The target was a GGDEF domain-containing protein from Klebsiella, possibly just one domain of it, with this sequence: MMMIDIDNFKMINDTWGHPMGDRVILAVADLIKKNVRSEDIVARLGGEEFGVIMTNINPTDAEKFAERIRRTIESRTQNGNSYNIPKTITLSIGLLNIRNTHSTLSQVNHLVDKALYDAKRKGKNCVVAKTLNEMRQ

The starting design was a 73-residue minibinder: MERFLRRFSPKAQKIVDDFQKLLERSDPDRIFDLFLRFMDDVYNNPDFTQEERRLVIKAFMIVFAQNQLERRQ

Here is the predicted structure of the unmutated complex.
């Protein structure tokens, strides 16, 4: 499960206005959908926040997918981009690998939020991955 | 009751609980369609606040992910 935030989205709205912010949201949504499998679930939770569910995927491949999404948004919004976005857009991504069925909604929610929070604290434009119920620490 | 769900209104708690129960008893072929129907209901429901909608959608995604993992095992 991934939680995705558009970095510095308030500043984008403040600098270029809400119509530009809406264009950024649409571009990000489009690029995420093009970079997931047909069985993957993409949802906008609100504002600048997206969620992605990937099933039948190991933690290593899930991290590769998250990193690909992050790189794609950054590279596709660089100078001269086809979306007419005046600033390179980056994402902070929290990835939670869910490996058991005994975890509560609260536990899953907390850990995926923590992963996203940690990505923002590390300087944004990154993926932080956690695994629920690892046997080793 | 989940500590996370106690932050929700009674109507929000009910819709998440109903979704979880329906997923548990539904055929694998119907689960994705049920998810999309519940998502549409929440997106289009004027009675949810923006924050309530966000939290309910997040809960649906978690419940769906856990259900898919459980069925794979």
């Amino acid at each position: 499960m991934m939680m995705i935030d558009i970095d510095n989205f308030k500043m984008i709205n403040d600098t270029w206005g809400h119509p530009m912010g809406d264009r950024v949201i649409l571009a990000v949504a489009d690029l995420i959908k093009k970079n997931v499998r047909s069985e993957d679930i993409v949802a906008r939770l609100g504002g600048e926040e997206f969620g992605v569910i990937m099933t039948n995927i190991n933690p290593t491949d899930a991290e590769k997918f998250a990193e690909r999404i992050r790189r794609t948004i950054e590279s596709r919004t660089q100078n001269g981009n086809s979306y007419n976005i005046p600033k390179t857009i980056t994402l902070s991504i929290g990835l939670l690998n869910i490996r058991n069925t005994h975890s509560t909604l609260s536990q899953v929610n907390h850990l995926v939020d923590k992963a996203l929070y940690d990505a923002k604290r590390k300087g944004k434009n990154c993926v932080v991955a956690k695994t629920l119920n690892e046997m080793r620490q | 009751m989940e500590r996370f769900l106690r932050r929700f209104s009674p109507k929000a708690q009910k819709i998440v609980d109903d979704f979880q129960k329906l997923l548990e008893r539904s055929d694998p072929d119907r689960i994705f369609d049920l998810f999309l129907r519940f998502m549409d209901d929440v997106y289009n429901n004027p009675d949810f606040t923006q924050e309530e909608r966000r939290l309910v959608i997040k809960a649906f995604m978690i419940v769906f992910a856990q259900n898919q993992l459980e069925r794979r095992q």

The binder's third helix lay across a largely hydrophobic surface formed by the target's strand residues Met1, Ile41, Ala43, Leu45 and Ile53 and its helical Leu105 and Val108. Target Glu49, Asp113 and the loop around Thr101 bordered this patch. The binder's second helix reached target Ile41 and Arg44, and its N-terminal loop met target Leu105, Ser106 and Asn109.

All structures and outcomes here were computed, by comparing predicted complexes, and none was measured. Each candidate was built on the incumbent, the best design up to that point, and judged against it.

## Candidate 1

F4S/Q66S/Q73T ranked worse than the starting design. The binder's Phe4 had rested against target Ser106 and Asn109, and its Gln66 had hydrogen-bonded to the backbone of target Ser103. Neither serine kept a lasting contact, and Thr73 lost an already marginal one. The shorter side chains probably could not reach, though the cost cannot be assigned to any one.

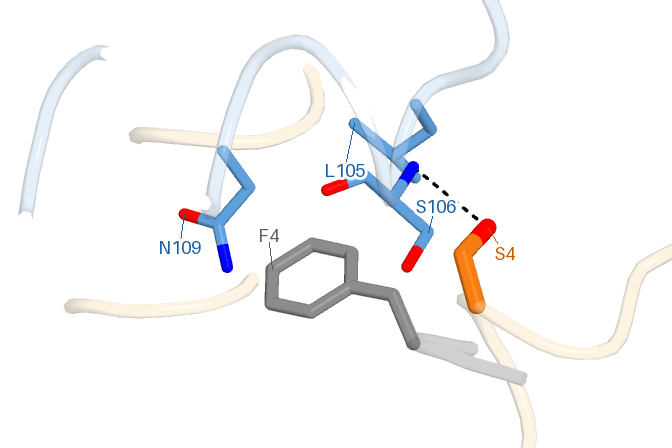
F4S beside target Leu105, Ser106 and Asn109, with the old side chain gray, the new one orange and target residues blue. Dashes in these pictures mark polar contacts in a single prediction; the text goes by what most predictions agree on, which may be fewer bonds.

## Candidate 2

V16I/Y43L was predicted to be harmful. Binder position 16 only grazed target Leu105 with either residue. The binder's Tyr43, however, had hydrogen-bonded to the backbone of target Arg44, which a leucine side chain cannot do, making that the likelier cause.

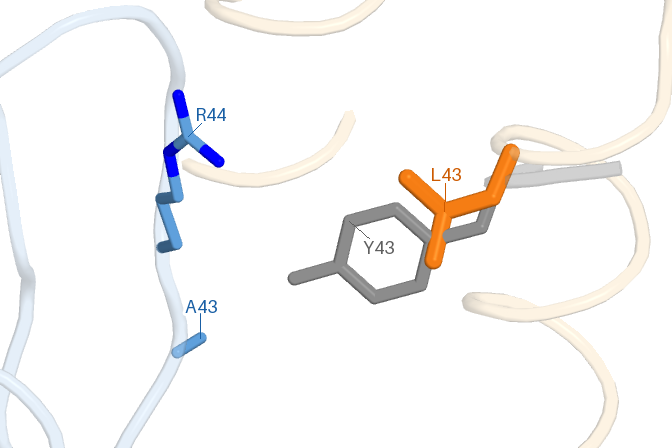
Y43L near target Ala43 and Arg44.

## Candidate 3

S26A made no appreciable difference, and the incumbent stayed. Neither residue at this binder loop position engaged the target. The binder's Glu2 lost contacts with target Thr104 and Leu105, as it had in both earlier candidates, so that loss alone seemed to cost little.

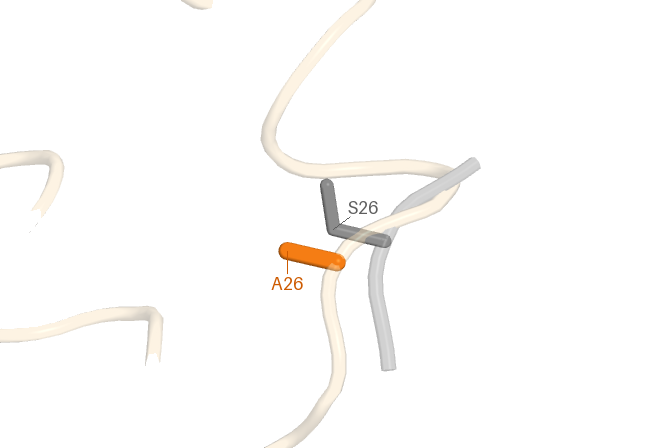
S26A, with no target residue close enough to be drawn.

## Candidate 4

F64Y/Q66L/E70R ranked better and became the incumbent. In the binder's third helix, Tyr64 kept the phenylalanine's place against target Ile41 and Ile53. Leu66 traded a backbone hydrogen bond to target Ser103 for packing against Ser103 and Val108. Arg70 still lay against target Thr101 but added hydrogen bonds to the backbone of Thr101 and Ser103, a natural role for a long hydrogen-bond donor. The individual contributions were not separated.

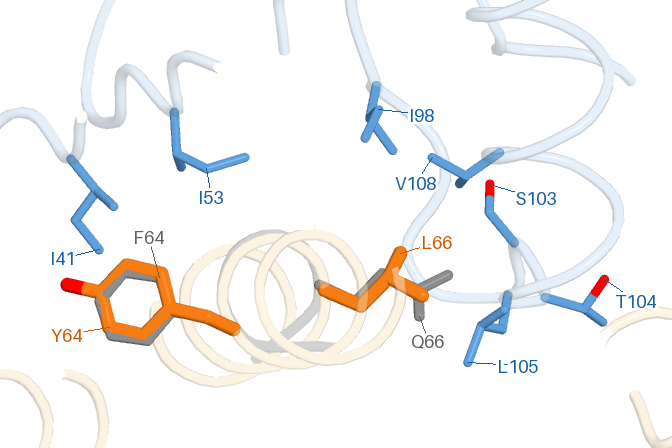
Q66L and F64Y among target Ile41, Ile53, Ser103 and Val108.

## Candidate 5

With E2D/F32H, predicted affinity rose, and both substitutions were carried forward. The binder's Glu2 had by now disengaged, whereas Asp2 hydrogen-bonded to the backbone of target Leu105 and Ser106 and to the Ser106 side chain. This resembled helix capping, which suits a short carboxylate. Binder His32 simply kept the contact with target Ile41, so Asp2 was the more plausible contributor, though never tested alone.

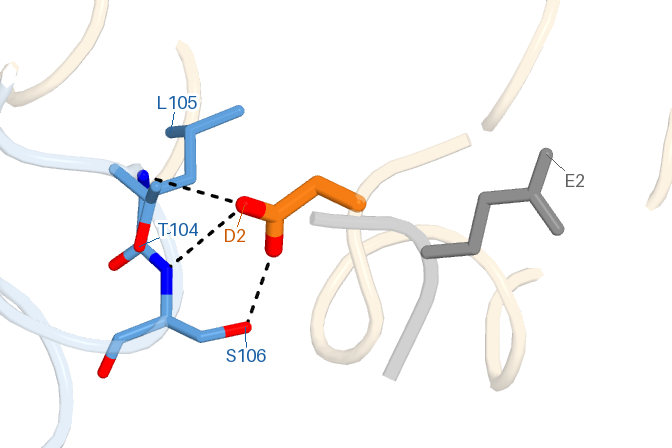
E2D beside target Thr104, Leu105 and Ser106.

## Candidate 6

F4T/Y43E/Q73Y ranked far worse. Binder Thr4 lost the ring's contacts with target Leu105, Ser106 and Asn109, and neighboring Asp2 lost its bonds to the target backbone. Binder Glu43 gave up the hydrogen bond to target Arg44. Tyr73 settled against target Thr101, but apparently could not offset the disruption at the other sites.

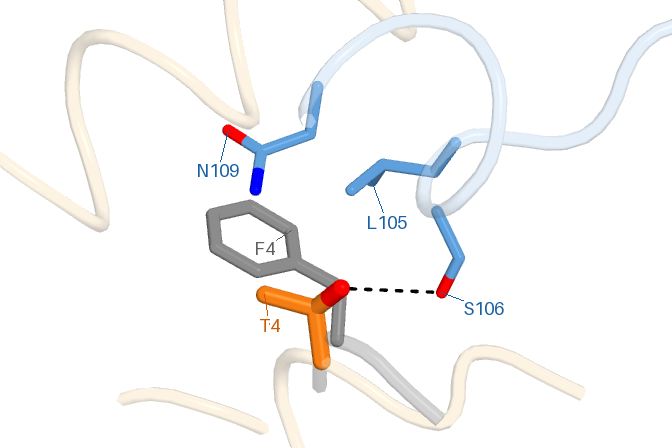
F4T near target Leu105, Ser106 and Asn109.

## Candidate 7

R54Y was predicted to be harmless but no improvement, and was not kept. The binder's Arg54 had leaned on target Leu45 and formed a salt bridge with target Glu49. Tyrosine touched both and hydrogen-bonded to Glu49, suggesting that a neutral donor could stand in for the charge.

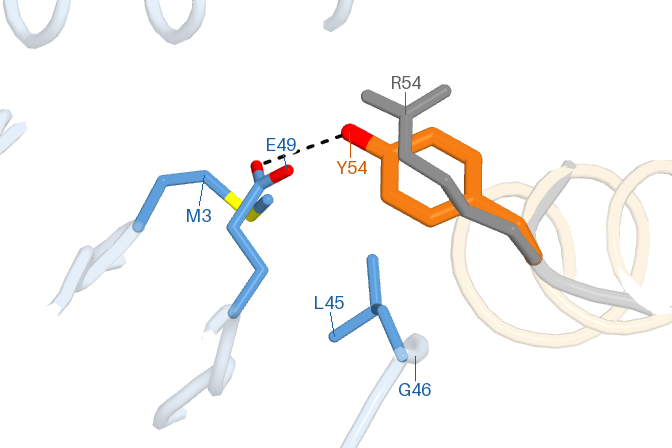
R54Y beside target Leu45 and Glu49.

## Candidate 8

Y64W lowered predicted affinity. The binder's tryptophan met the same target residues as the tyrosine, Ile41 and Ile53, so the contacts did not explain the decline. The larger ring may have fitted less comfortably.

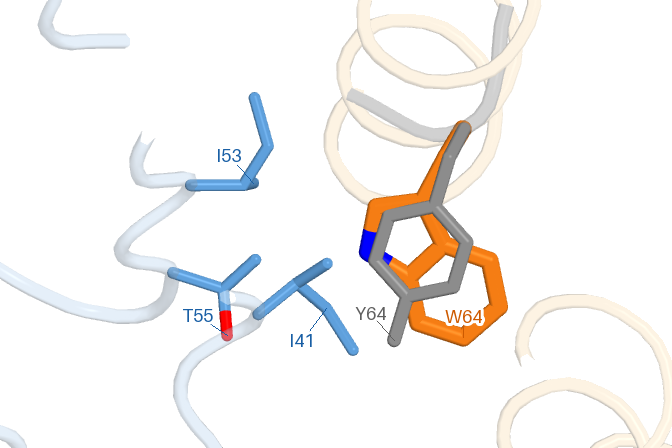
Y64W near target Ile41, Ile53 and Thr55.

## Candidate 9

L69F ranked level with the incumbent, which was retained. Both binder side chains lay along the target from Ile98 to Thr101. This stretch appeared to accept either hydrophobic shape without rewarding the added bulk.

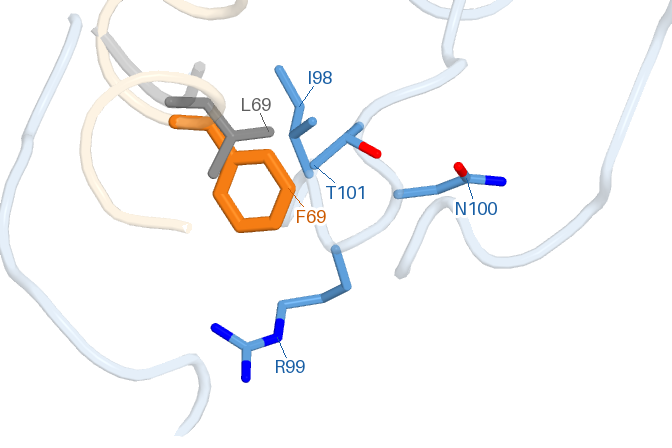
L69F against target Ile98, Arg99, Asn100 and Thr101.

## Candidate 10

Predicted affinity fell with L5F/I62A/Q68F. The binder's Ile62 had sat centrally among target Met1, Leu105, Val108 and Asn109, and alanine reached only Val108. Binder Lys58 also lost its hydrogen bond to target Asn109. Phe5 kept its contact with target Leu105, while Phe68 added target Asn56 to Thr55, so the space left at position 62 was the main suspect.

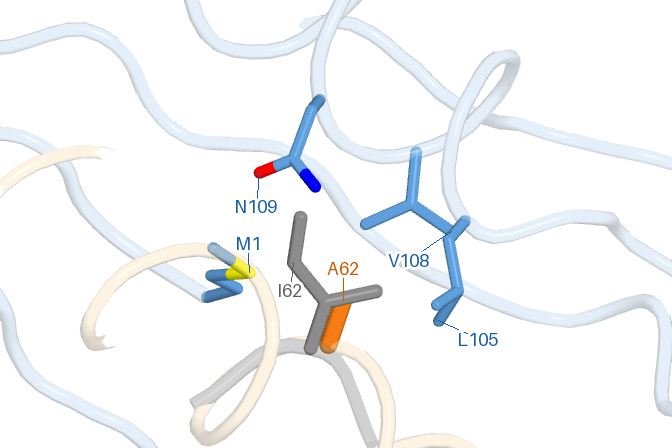
I62A among target Met1, Leu105, Val108 and Asn109.

## Candidate 11

On its own, F4V ranked worse. Binder Val4 lost target Leu105 and only brushed Ser106 and Asn109, and its backbone no longer hydrogen-bonded to Ser106. Hydrophobic character was apparently insufficient without reach, consistent with the earlier serine and threonine candidates.

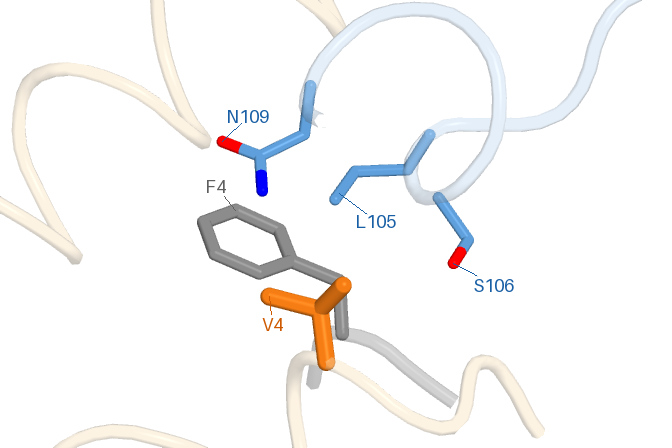
F4V near target Leu105, Ser106 and Asn109.

## Candidate 12

F4W was predicted to be helpful and gave a new incumbent. Binder Trp4 covered the same target residues, Leu105, Ser106 and Asn109, although the backbone hydrogen bond to Ser106 dropped out. With no new partners to explain the gain, the broader ring plausibly covered this helical surface more fully.

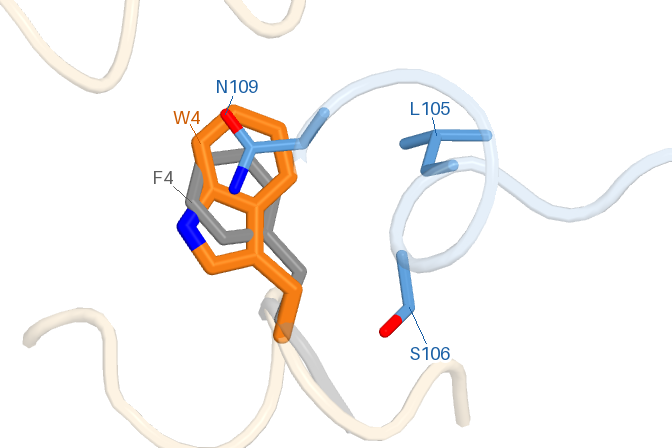
F4W against target Leu105, Ser106 and Asn109.

## Candidate 13

H32N/R54E/L69R ranked below the incumbent. Binder Asn32 still touched target Ile41, but Glu54 lost the salt bridge to target Glu49. Binder Arg69 hydrogen-bonded to the backbone of target Ile98, yet surrendered much of the leucine's packing and brought its positive charge close to target Arg99. Either charge change could have been responsible.

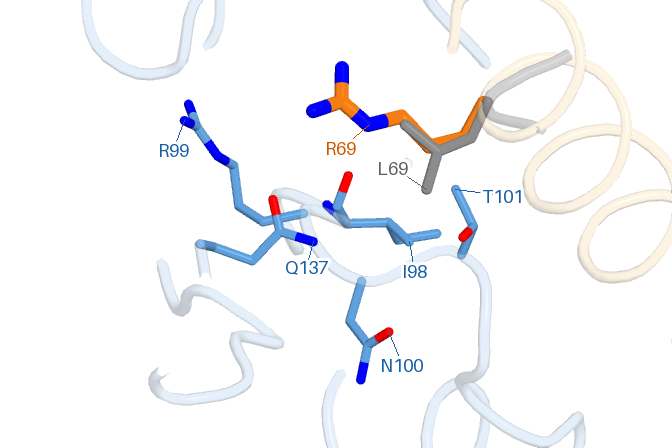
L69R near target Ile98, Arg99, Asn100 and Thr101.

## Candidate 14

R3P/R54Y left predicted affinity essentially unchanged and was not adopted. Binder position 3 merely skimmed target Ser106 before and after, and Tyr54 again exchanged the salt bridge with target Glu49 for a hydrogen bond. Binder Asp2 and Trp4 regained hydrogen bonds to target Ser106 without evident benefit.

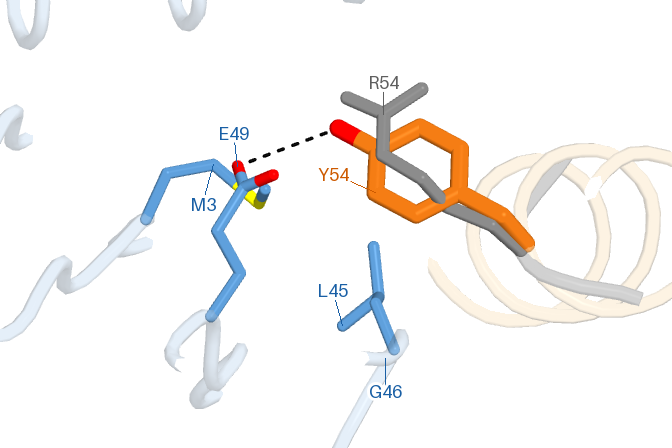
R54Y near target Met3, Leu45, Gly46 and Glu49.

## Candidate 15

L5V was predicted to be harmful. The binder's Leu5 had no persistent target contact in this incumbent, and valine only approached target Leu105, so the contacts offered no explanation. Leucine may have helped shape the binder's N-terminal loop.

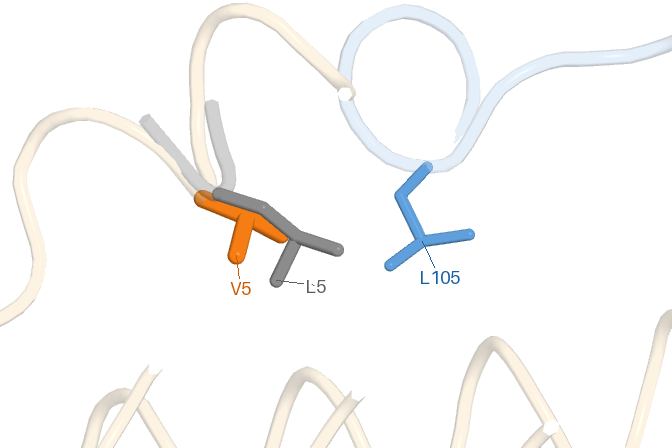
L5V near target Leu105.

## Candidate 16

H32Y ranked about the same, so the histidine stayed. Both binder rings rested on target Ile41, as the original phenylalanine had, suggesting that this contact was fairly indifferent to the kind of ring.

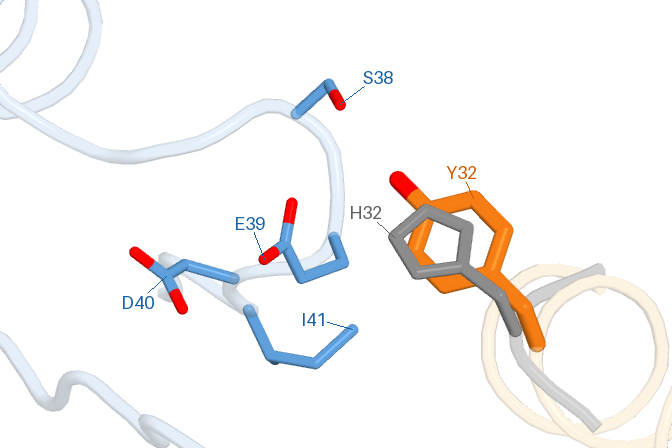
H32Y near target Ser38, Glu39, Asp40 and Ile41.

## Candidate 17

With I62F/V63W/Q73R, predicted affinity fell sharply. Binder Phe62 kept target Leu105 and Val108 but lost Met1 and Asn109, Trp63 still met only Leu105, and Arg73 left target Thr101. Binder Met61 also lost target Ala43, and Arg70 its bond to target Ser103. The adjacent bulky rings may have unseated the third helix, though neither was tested alone.

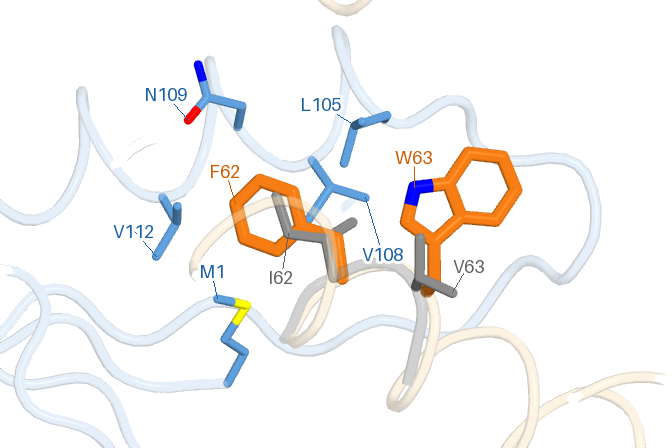
I62F and V63W near target Met1, Leu105, Val108, Asn109 and Val112.

## The final design

Candidate 12 was the best overall, carrying E2D/F4W/F32H/F64Y/Q66L/E70R. It ranked far better than the start, and its interface was predicted with confidence.

Final sequence: MDRWLRRFSPKAQKIVDDFQKLLERSDPDRIHDLFLRFMDDVYNNPDFTQEERRLVIKAFMIVYALNQLRRRQ

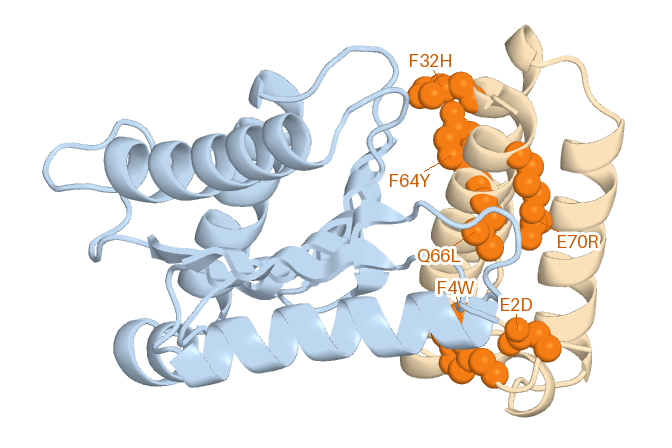
The whole final complex, target pale blue and binder pale orange, with side chains that differ from the start as orange spheres.

## What the target wants

The predictions favored a closely fitted hydrophobic face on the binder's third helix. Met61 and Ala65, never varied, lay against the target's strands, while Ile62 bridged target Met1 and the helix bearing Leu105. Candidates that shrank or enlarged position 62 ranked worse, although both carried other substitutions. Tyrosine was preferred to tryptophan at 64, and leucine or phenylalanine served at 69.

The clearest preference was for a large aromatic at binder position 4, over target Leu105, Ser106 and Asn109: tryptophan ranked above phenylalanine, and phenylalanine above valine. Leucine was favored over valine at 5.

Around this core, the favored designs offered polar partners to the target's backbone: Asp2 at Leu105 and Ser106, Tyr43 at Arg44, and Arg70, alongside Leu66, at Thr101 and Ser103. That evidence came from combined substitutions. Binder position 54 accepted either arginine or tyrosine as a donor to target Glu49, and position 32 took histidine or tyrosine. The unvaried Lys58 paired with target Asp113.

The predictions argued against small side chains at binder position 4 and, less conclusively, against losing Tyr43, crowding positions 62 and 63, or placing like charges near target Glu49 and Arg99.